Our target is the 16S rRNA (guanine(966)-N(2))-methyltransferase RsmD from Lactobacillus acetotolerans.

Target sequence: MRIISGKYAKRNLYTLKSRKTRPTSDKVKESLFNSLGQFFNGGQVLDLYGGSGALGIEAVSRGCEHATIVDINYAAVEVIRKNVALTKENKRFSVYKMSSNTALNYFAKKALKFDLIFLDPPYAKQKIATDMKKMDELNLLNEKAIVVAETDDETELGAIPDFSLIKDHHLGKTIVRIYRKGN

Starting nanobody, numbered sequentially along the chain: QVQLVESGGGLVQAGDSLRLSCAASGRSFSSYAMAWFRQAPGKEREFVAAISASGGSTYYADSVRGRFTISKDNAKNTVNLRMNSLKSEDTAIYYCAAIQSSINLLTPHPEFYDYWGQGTQVTVSS

A model of the two together, with the target as the first chain:
Amino acid sequence: MRIISGKYAKRNLYTLKSRKTRPTSDKVKESLFNSLGQFFNGGQVLDLYGGSGALGIEAVSRGCEHATIVDINYAAVEVIRKNVALTKENKRFSVYKMSSNTALNYFAKKALKFDLIFLDPPYAKQKIATDMKKMDELNLLNEKAIVVAETDDETELGAIPDFSLIKDHHLGKTIVRIYRKGN
Amino acid sequence: QVQLVESGGGLVQAGDSLRLSCAASGRSFSSYAMAWFRQAPGKEREFVAAISASGGSTYYADSVRGRFTISKDNAKNTVNLRMNSLKSEDTAIYYCAAIQSSINLLTPHPEFYDYWGQGTQVTVSS
């Protein structure tokens, strides 16, 4: 997997060997970011199910200020830290080994707010709607924050209070949904 | 919230230049990324150019790159589109659009834009 665009473009990322974690493919990542836009100008990123860190790192490559990348899996966190080191801009990243639930509570206690959020959990255990509601309840989202959710093609998320669905994309067996907080 | 009014459209000859202006009223103009879209008769609205809230980053459709220049003046609350080397294919209604996003997204996708002007007609005769 490689960084597609921005200041880190063409760098190859280390990937996970474990079958427990499914990394976003280059094709899905490219389509996801094409659906958002070419470049971003600032903002705080949360990559709540980091995997290799590919989504969070790509967002900073394209102009976001900082990415907080979370994964519960120790091997994933080691890969994320290696990939962050490849950027030579470690100060633009914060990496945590935590469950998603623990991480959200911790960030709320620190009064953090996020502008672009990636939710790419393992498909069988996805709780995206719950994560979105929790982030809203904990005041973790700036107004007009964008949430990008990745699921398999069998997943229905329904309407999620206080979020508007802007786009969805069916990419083979993957659905990428883009939400914005507020109307 | 912001209200947008385009001006500067008109009838010109191929090869001519034209400058469109979009005046914004309302609060926090400096926080909006801005874009121009256009729509020819019988066609869908298409992206022309976008500019970041600060005015420092721009993005252009391939069909206009090198000919059109978008600029933003936060002191005057305006966004401008200078159009050089106009072609008959540039004939369209031109719309100014605005998005407020915490990441100041530069996007060609019209569904992200919350505010739109009424449009100004540009007609390029051969």
């Amino acid at each position: 997997m490689r960084i597609i665009s921005g200041k880190y473009a063409k760098r190859n990322l280390y990937t996970l060997k474990s079958r427990k974690t499914r990394p976003t493919s280059d094709k899905v990542k490219e389509s996801l970011f094409n659906s958002l836009g070419q470049f971003f100008n600032g903002g705080q990123v949360l990559d709540l199910y980091g995997g290799s860190g590919a989504l969070g790192i790509e967002a900073v490559s394209r102009g976001c200020e900082h990415a907080t990348i979370v994964d519960i899996n120790y091997a994933a966190v080691e890969v994320i830290r290696k990939n962050v080191a490849l950027t030579k801009e470690n100060k633009r990243f914060s990496v945590y080994k935590m469950s998603s639930n623990t991480a959200l509570n911790y960030f709320a206690k620190k009064a953090l707010k996020f502008d672009l959020i990636f939710l790419d959990p393992p498909y069988a255990k996805q709780k995206i709607a719950t994560d979105m509601k929790k982030m809203d309840e904990l005041n973790l989202l700036n107004e007009k924050a964008i949430v990008v959710a990745e699921t398999d093609d069998e997943t229905e998320l329904g309407a999620i209070p206080d979020f508007s669905l802007i786009k969805d994309h069916h990419l083979g067996k993957t659905i990428v949904r883009i939400y914005r907080k507020g109307n | 919230q912001v209200q947008l009014v385009e001006s500067g459209g008109g009838l010109v000859q191929a090869g001519d230049s034209l400058r469109l202006s979009c005046a914004a009223s309302g609060r926090s103009f400096s926080s909006y990324a801005m874009a121009w879209f256009r729509q020819a008769p019988g066609k869908e609205r298409e992206f022309v150019a976008a500019i970041s809230a600060s005015g420092g980053s721009t993005y252009y459709a391939d069909s206009v790159r090198g000919r059109f220049t978008i600029s933003k003046d936060n002191a005057k609350n305006t966004v401008n589109l200078r159009m050089n080397s106009l072609k008959s294919e540039d004939t369209a209604i031109y719309y100014c659009a605005a998005i407020q996003s915490s990441i100041n997204l530069l996007t060609p996708h019209p569904e992200f834009y919350d505010y739109w002007g009424q449009g100004t007609q540009v007609t390029v005769s051969s």

Every structure we discuss is a prediction, and every effect comes from comparing modelled interfaces rather than from measurement.

## Step 1: D114Q

We begin in the nanobody's CDR3 with D114Q, and predicted affinity increases. Asp114 forms a salt bridge with Arg180, on a strand of the target, whereas the neutral Gln114 simply rests against that arginine. Why would giving up a salt bridge help? Perhaps the charge pair barely repays the cost of shedding water, and the longer side chain fits better, though the contacts alone do not settle it. D114Q enters the parent sequence, the best design so far and the basis for the next mutation.

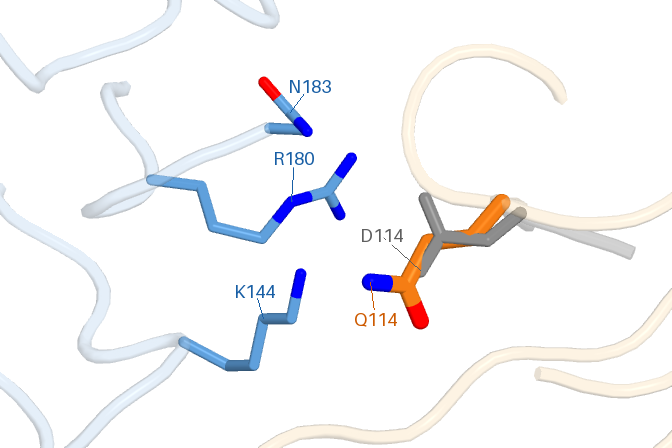
D114Q beside the target's Lys144, Arg180 and Asn183, with the old side chain in gray, the new one in orange and target residues in blue. In every panel, a dashed line is a polar contact in that particular model; the text goes by what most predictions agree on, which may be fewer bonds.

## Step 2: E111L

Three residues earlier, E111L is predicted to be severely damaging. In the parent sequence Glu111 lies against the target's Ile166, and in the starting design it also pairs with Lys167. Leucine might seem a natural partner for isoleucine, yet the model finds no reliable way to dock this variant. A negative charge near that lysine may matter more than extra hydrophobic surface. We keep Glu111.

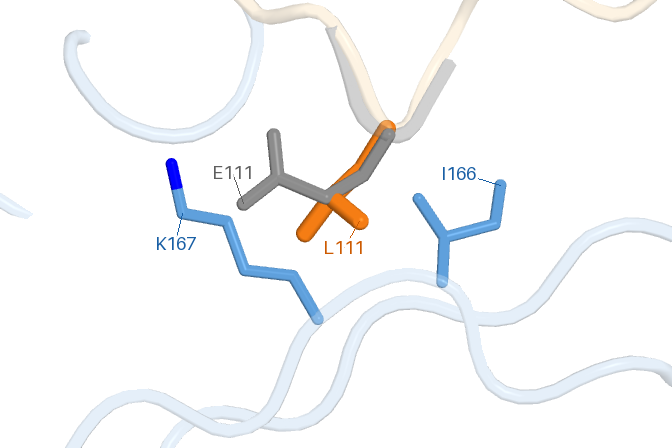
E111L near the target's Ile166 and Lys167, with the variant laid onto the earlier design's pose.

## Step 3: L105Y

With L105Y, also in CDR3, the nanobody is far less likely to bind, by the model. Leu105 nestles against the target's Leu36, in a helix, and Phe40, in the following loop. The tyrosine variant has no dependable placement, so we cannot read its contacts. A plausible inference is that this greasy site has trouble housing a larger, rigid ring with a polar tip. Leu105 stays.

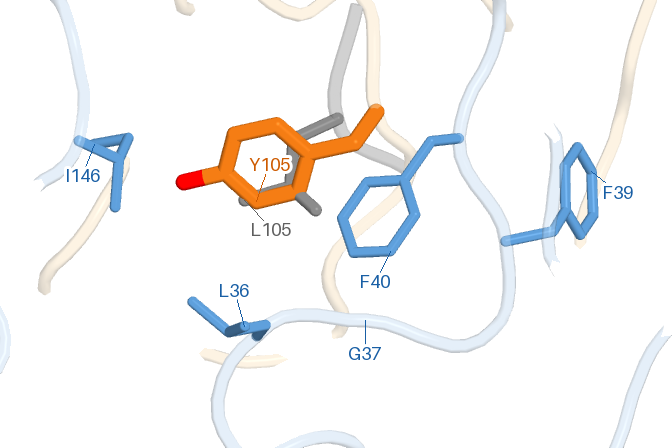
L105Y with the target's Leu36, Gly37, Phe39, Phe40 and Ile146.

## Step 4: L106F

Next door, L106F is predicted to diminish binding sharply. The backbone of Leu106 hydrogen-bonds to the backbone of the target's Gln38 and Phe39, while its side chain leans on Phe39. With phenylalanine, the complex becomes too uncertain to interpret. Both residues are hydrophobic, so shape is the likelier issue, and we retain the leucine.

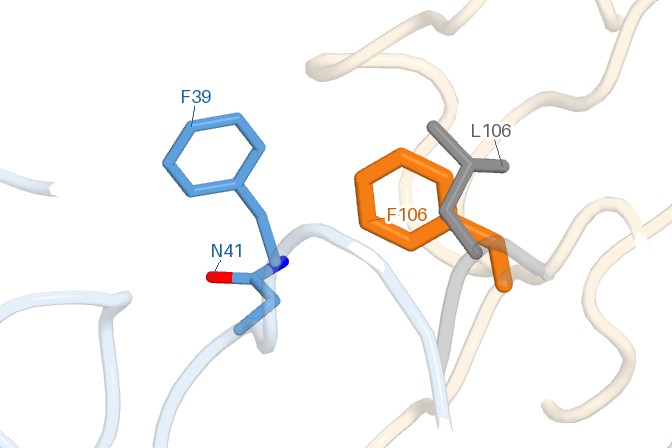
L106F alongside the target's Phe39 and Asn41.

## Step 5: N104G

Now we remove a CDR3 side chain with N104G, and the design is predicted to bind more tightly. Asn104 sits against the target's Asn41 and hydrogen-bonds to its backbone. Gly104 only brushes Phe39, Phe40 and Asn41. So the gain is unlikely to come from direct contact. Glycine can adopt backbone angles that are awkward for other residues, and it may let the neighbouring residues settle more comfortably along the target's loop. The parent sequence now carries D114Q and N104G.

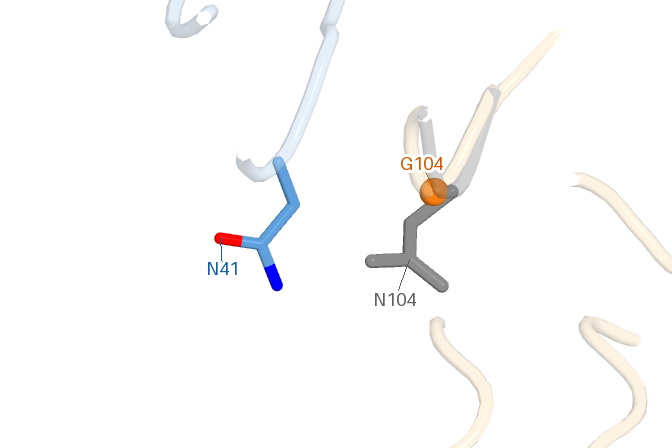
N104G next to the target's Asn41.

## Step 6: G104L

At the same position, G104L makes predicted affinity decrease. Where glycine hardly meets the target, Leu104 reaches Leu36, Phe40 and Ile146. But look at its neighbours in the nanobody. Leu105 leaves the target's Phe40 for Asn41 and takes up a backbone hydrogen bond with Phe39, which Leu106 loses. Ser102 stops packing against the target's Asp115, and Ile103 picks up Gly43. The new leucine appears to compete for the site of Leu105 and shift the loop. Gly104 remains.

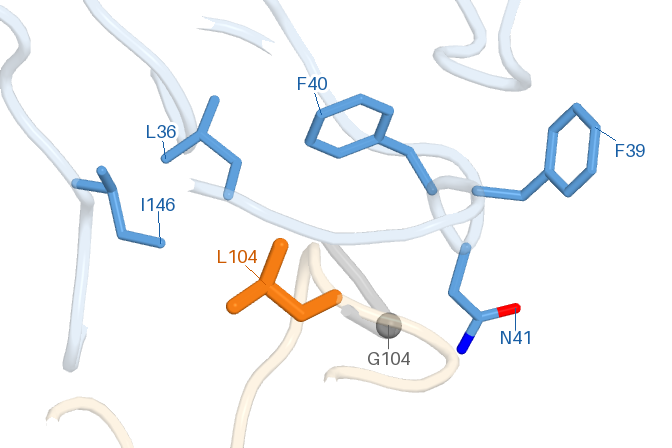
G104L among the target's Leu36, Phe39, Phe40, Asn41 and Ile146.

## Step 7: L106F

We return to L106F, this time with Gly104 present, and the variant is predicted to bind more weakly than the parent sequence. Phe106 only grazes the target's Leu36, Gly37 and Phe39, without leucine's backbone hydrogen bonds to Gln38 and Phe39. The nanobody's Thr107 moves its hydrogen bond from the backbone of the target's Leu36 to that of Ser35. Farther away, Tyr59 and Ile103 lose touch with the target's Gln38 and Ile146, respectively. A side-chain mutation can thus disturb backbone pairing, presumably by changing how the loop sits. Leu106 is kept.

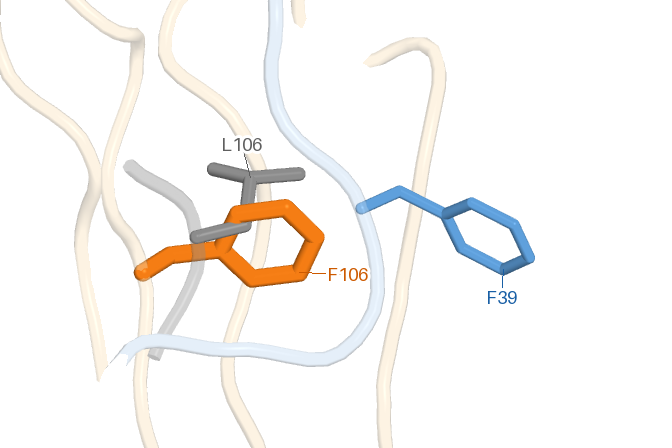
L106F beside the target's Phe39.

## Step 8: Q100W

Near the start of CDR3, Q100W is predicted to boost binding. Gln100 scarcely reaches the target's Lys144, while Trp100 lies against both Glu143 and Lys144 in that loop. These residues are charged, but their side chains include carbon stretches that a broad indole ring can cover, which may explain the gain. Elsewhere, the nanobody's Phe112 gains contact with the target's Lys167, while His109 loses its hydrogen bond to that lysine and Ile103 draws away from the target's Ile146. Q100W joins D114Q and N104G in the parent sequence.

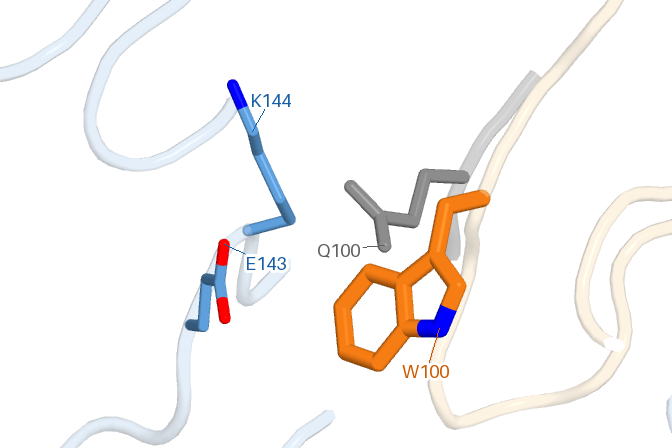
Q100W with the target's Glu143 and Lys144.

## Step 9: W100G

What about W100G? Predicted affinity drops steeply. Gly100 gives up the tryptophan's packing on the target's Glu143 and Lys144, leaving only a faint touch on the lysine. The nanobody's Leu106 also slips off the target's Phe39, although Phe112 gains Ser35. Glutamine made little contact here too, so lost packing may be only part of the story, and glycine might also loosen the base of CDR3. We hold on to Trp100.

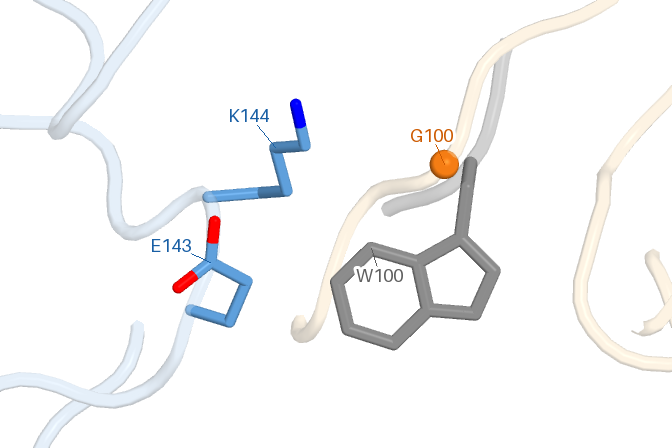
W100G near the target's Glu143 and Lys144.

## Step 10: Y59L

Moving to CDR2, Y59L is predicted to be tolerated, with essentially no change. Tyr59 rests on the target's Gln38, and Leu59 does the same. This contact does not seem to require an aromatic ring. With nothing gained, the parent sequence keeps its tyrosine.

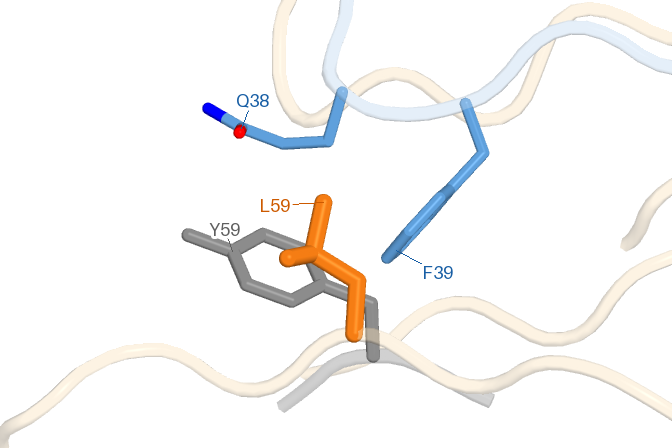
Y59L by the target's Gln38 and Phe39.

## Step 11: H109F

Back in CDR3, H109F leaves the nanobody less likely to bind, by the model. His109 lies on the target's helix at Ser35 and hydrogen-bonds to the backbone of Asn34. Phe109 spreads across Asn34, Ser35, Leu36 and Lys167, but its ring cannot make that hydrogen bond. The salt bridge from the nanobody's Glu111 to the target's Lys167 disappears as well. Broader packing apparently fails to compensate for those polar interactions, so His109 stays.

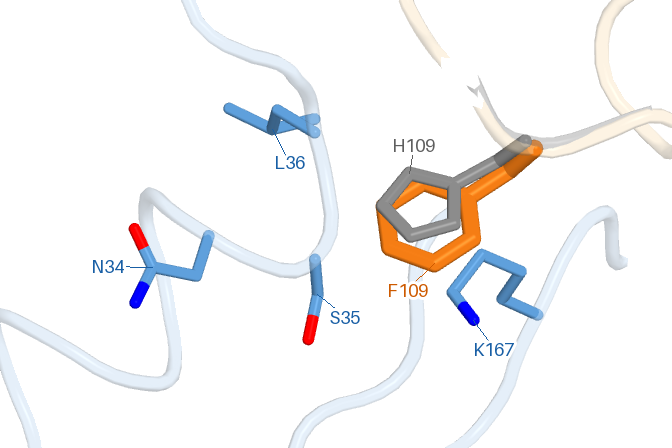
H109F with the target's Asn34, Ser35, Leu36 and Lys167.

## Step 12: T107L

The CDR3 mutation T107L is predicted to bind much more weakly. Thr107 hydrogen-bonds to the backbone of the target's Leu36, where the helix gives way to a loop. For the leucine variant, the model cannot settle on a trustworthy complex. Leucine is bulkier and has no hydroxyl, and either difference could matter so close to the target's backbone. We keep Thr107.

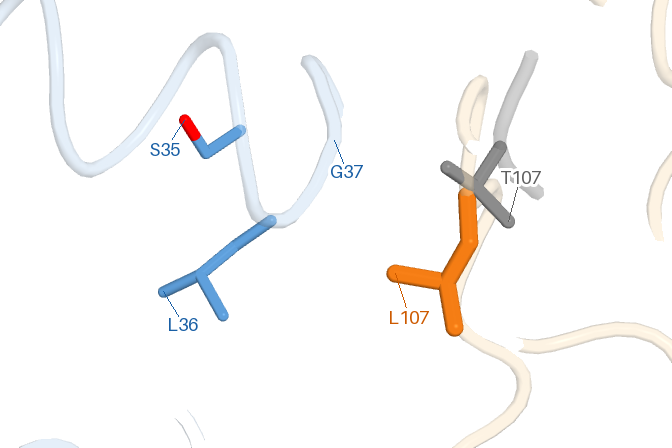
T107L near the target's Ser35, Leu36 and Gly37.

## Step 13: Y59F

In CDR2, Y59F leaves predicted affinity about where it was. Phe59 preserves the tyrosine's contact with the target's Gln38, and the nanobody's Ile103 picks up the target's Cys64 with no evident benefit. Together with the leucine variant, this suggests that the tyrosine hydroxyl contributes little. The parent sequence is unchanged.

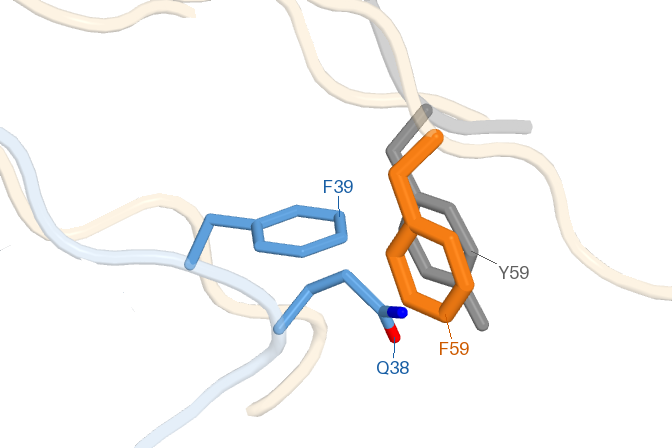
Y59F alongside the target's Gln38 and Phe39.

## Step 14: F112T

Toward the far end of CDR3, F112T is predicted to be highly damaging. Phe112 sits among the target's Leu36, Ile166, Lys167 and Ile178, spanning helix and strands, and its backbone hydrogen-bonds to Arg180. The threonine variant yields no credible docked arrangement. A small polar side chain probably cannot fill this largely hydrophobic site, which suggests that the ring serves as an anchor. Phe112 is retained.

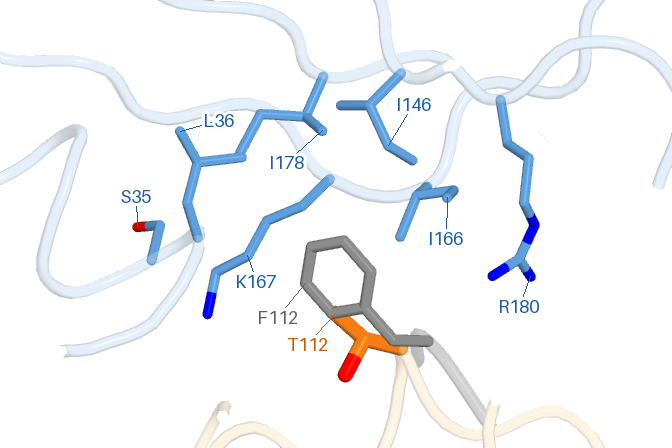
F112T amid the target's Ser35, Leu36, Ile146, Ile166, Lys167, Ile178 and Arg180.

## Step 15: T58L

For T58L, in CDR2, predicted binding is essentially unaltered. Thr58 only skims the target's Phe39, and Leu58 makes no consistent contact at all. The position seems too peripheral for added hydrophobic bulk to count, and the threonine stays.

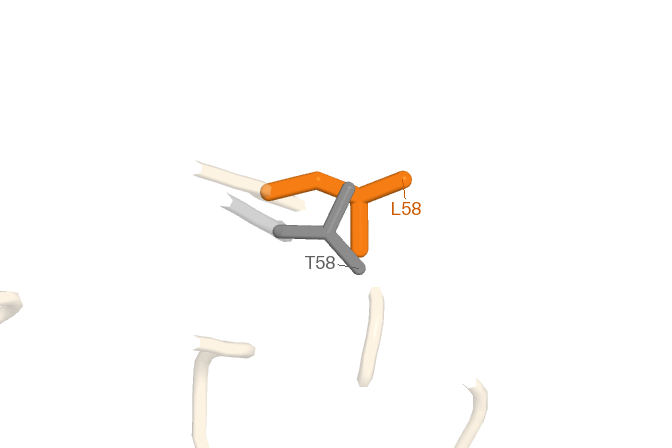
T58L, with no target residue close enough to be drawn.

## Step 16: L106T

In CDR3, L106T is predicted to diminish binding. Like phenylalanine before it, Thr106 makes only glancing contact with the target's Leu36, Gly37 and Phe39, and lacks leucine's backbone hydrogen bonds to Gln38 and Phe39. The nanobody's Tyr59 gains the target's Phe39, while Phe112 loses Lys167. Since both a larger and a smaller residue disrupt the same pairing, leucine's particular shape probably helps hold the backbone in place. Leu106 remains.

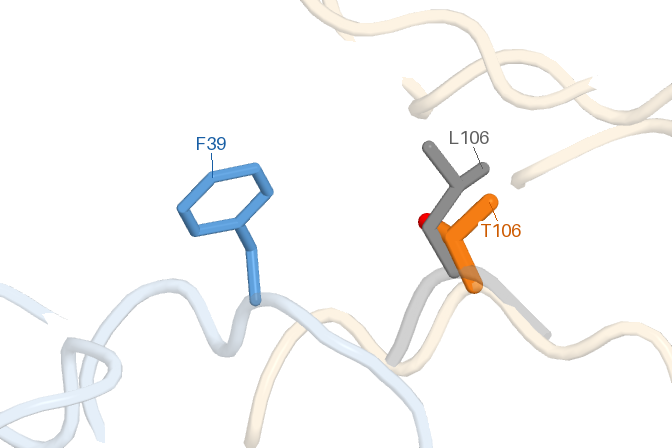
L106T next to the target's Phe39.

## What the predictions favor

The best design overall combines Q100W, N104G and D114Q. It is predicted to bind far more tightly than the starting nanobody, and the model is confident in its interface.

Final sequence: QVQLVESGGGLVQAGDSLRLSCAASGRSFSSYAMAWFRQAPGKEREFVAAISASGGSTYYADSVRGRFTISKDNAKNTVNLRMNSLKSEDTAIYYCAAIWSSIGLLTPHPEFYQYWGQGTQVTVSS

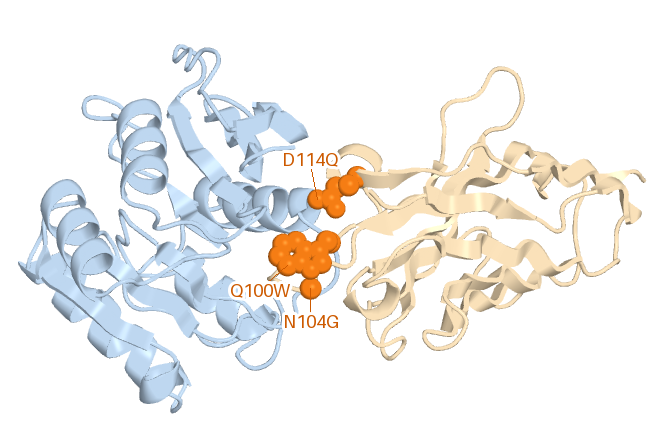
The whole final complex, with the target in pale blue, the nanobody in pale orange and the side chains that differ from the start as orange spheres.

So what does this target want? The predictions favor an interface carried by CDR3, with two apparent hydrophobic anchors: leucine at 105 against the target's Leu36 and Phe40, and phenylalanine at 112 among its Leu36, Ile166, Lys167 and Ile178. Leucine at 106 supports backbone pairing with the target's Gln38 and Phe39. The nanobody's Ser102 and Ile103 also engage the target, around Asp115, Leu116 and Asn41, but neither was mutated.

Around that core, the model prefers polar residues: threonine at 107 and histidine at 109 to hydrogen-bond with the target's helix backbone, and glutamate at 111 beside its Lys167. It also favors a broad aromatic at 100 over the target's Glu143 and Lys144, glycine at 104, and neutral glutamine over aspartate at 114. CDR2 positions 58 and 59 are indifferent to the substitutions tried.

The predictions argue against putting aromatic rings at 105 or 106, shrinking 100, 106 or 112, crowding 104, or making 107, 109 or 111 hydrophobic. Here, added packing is expected to help only when it spares the CDR3 loop's hydrogen bonds to the target's backbone.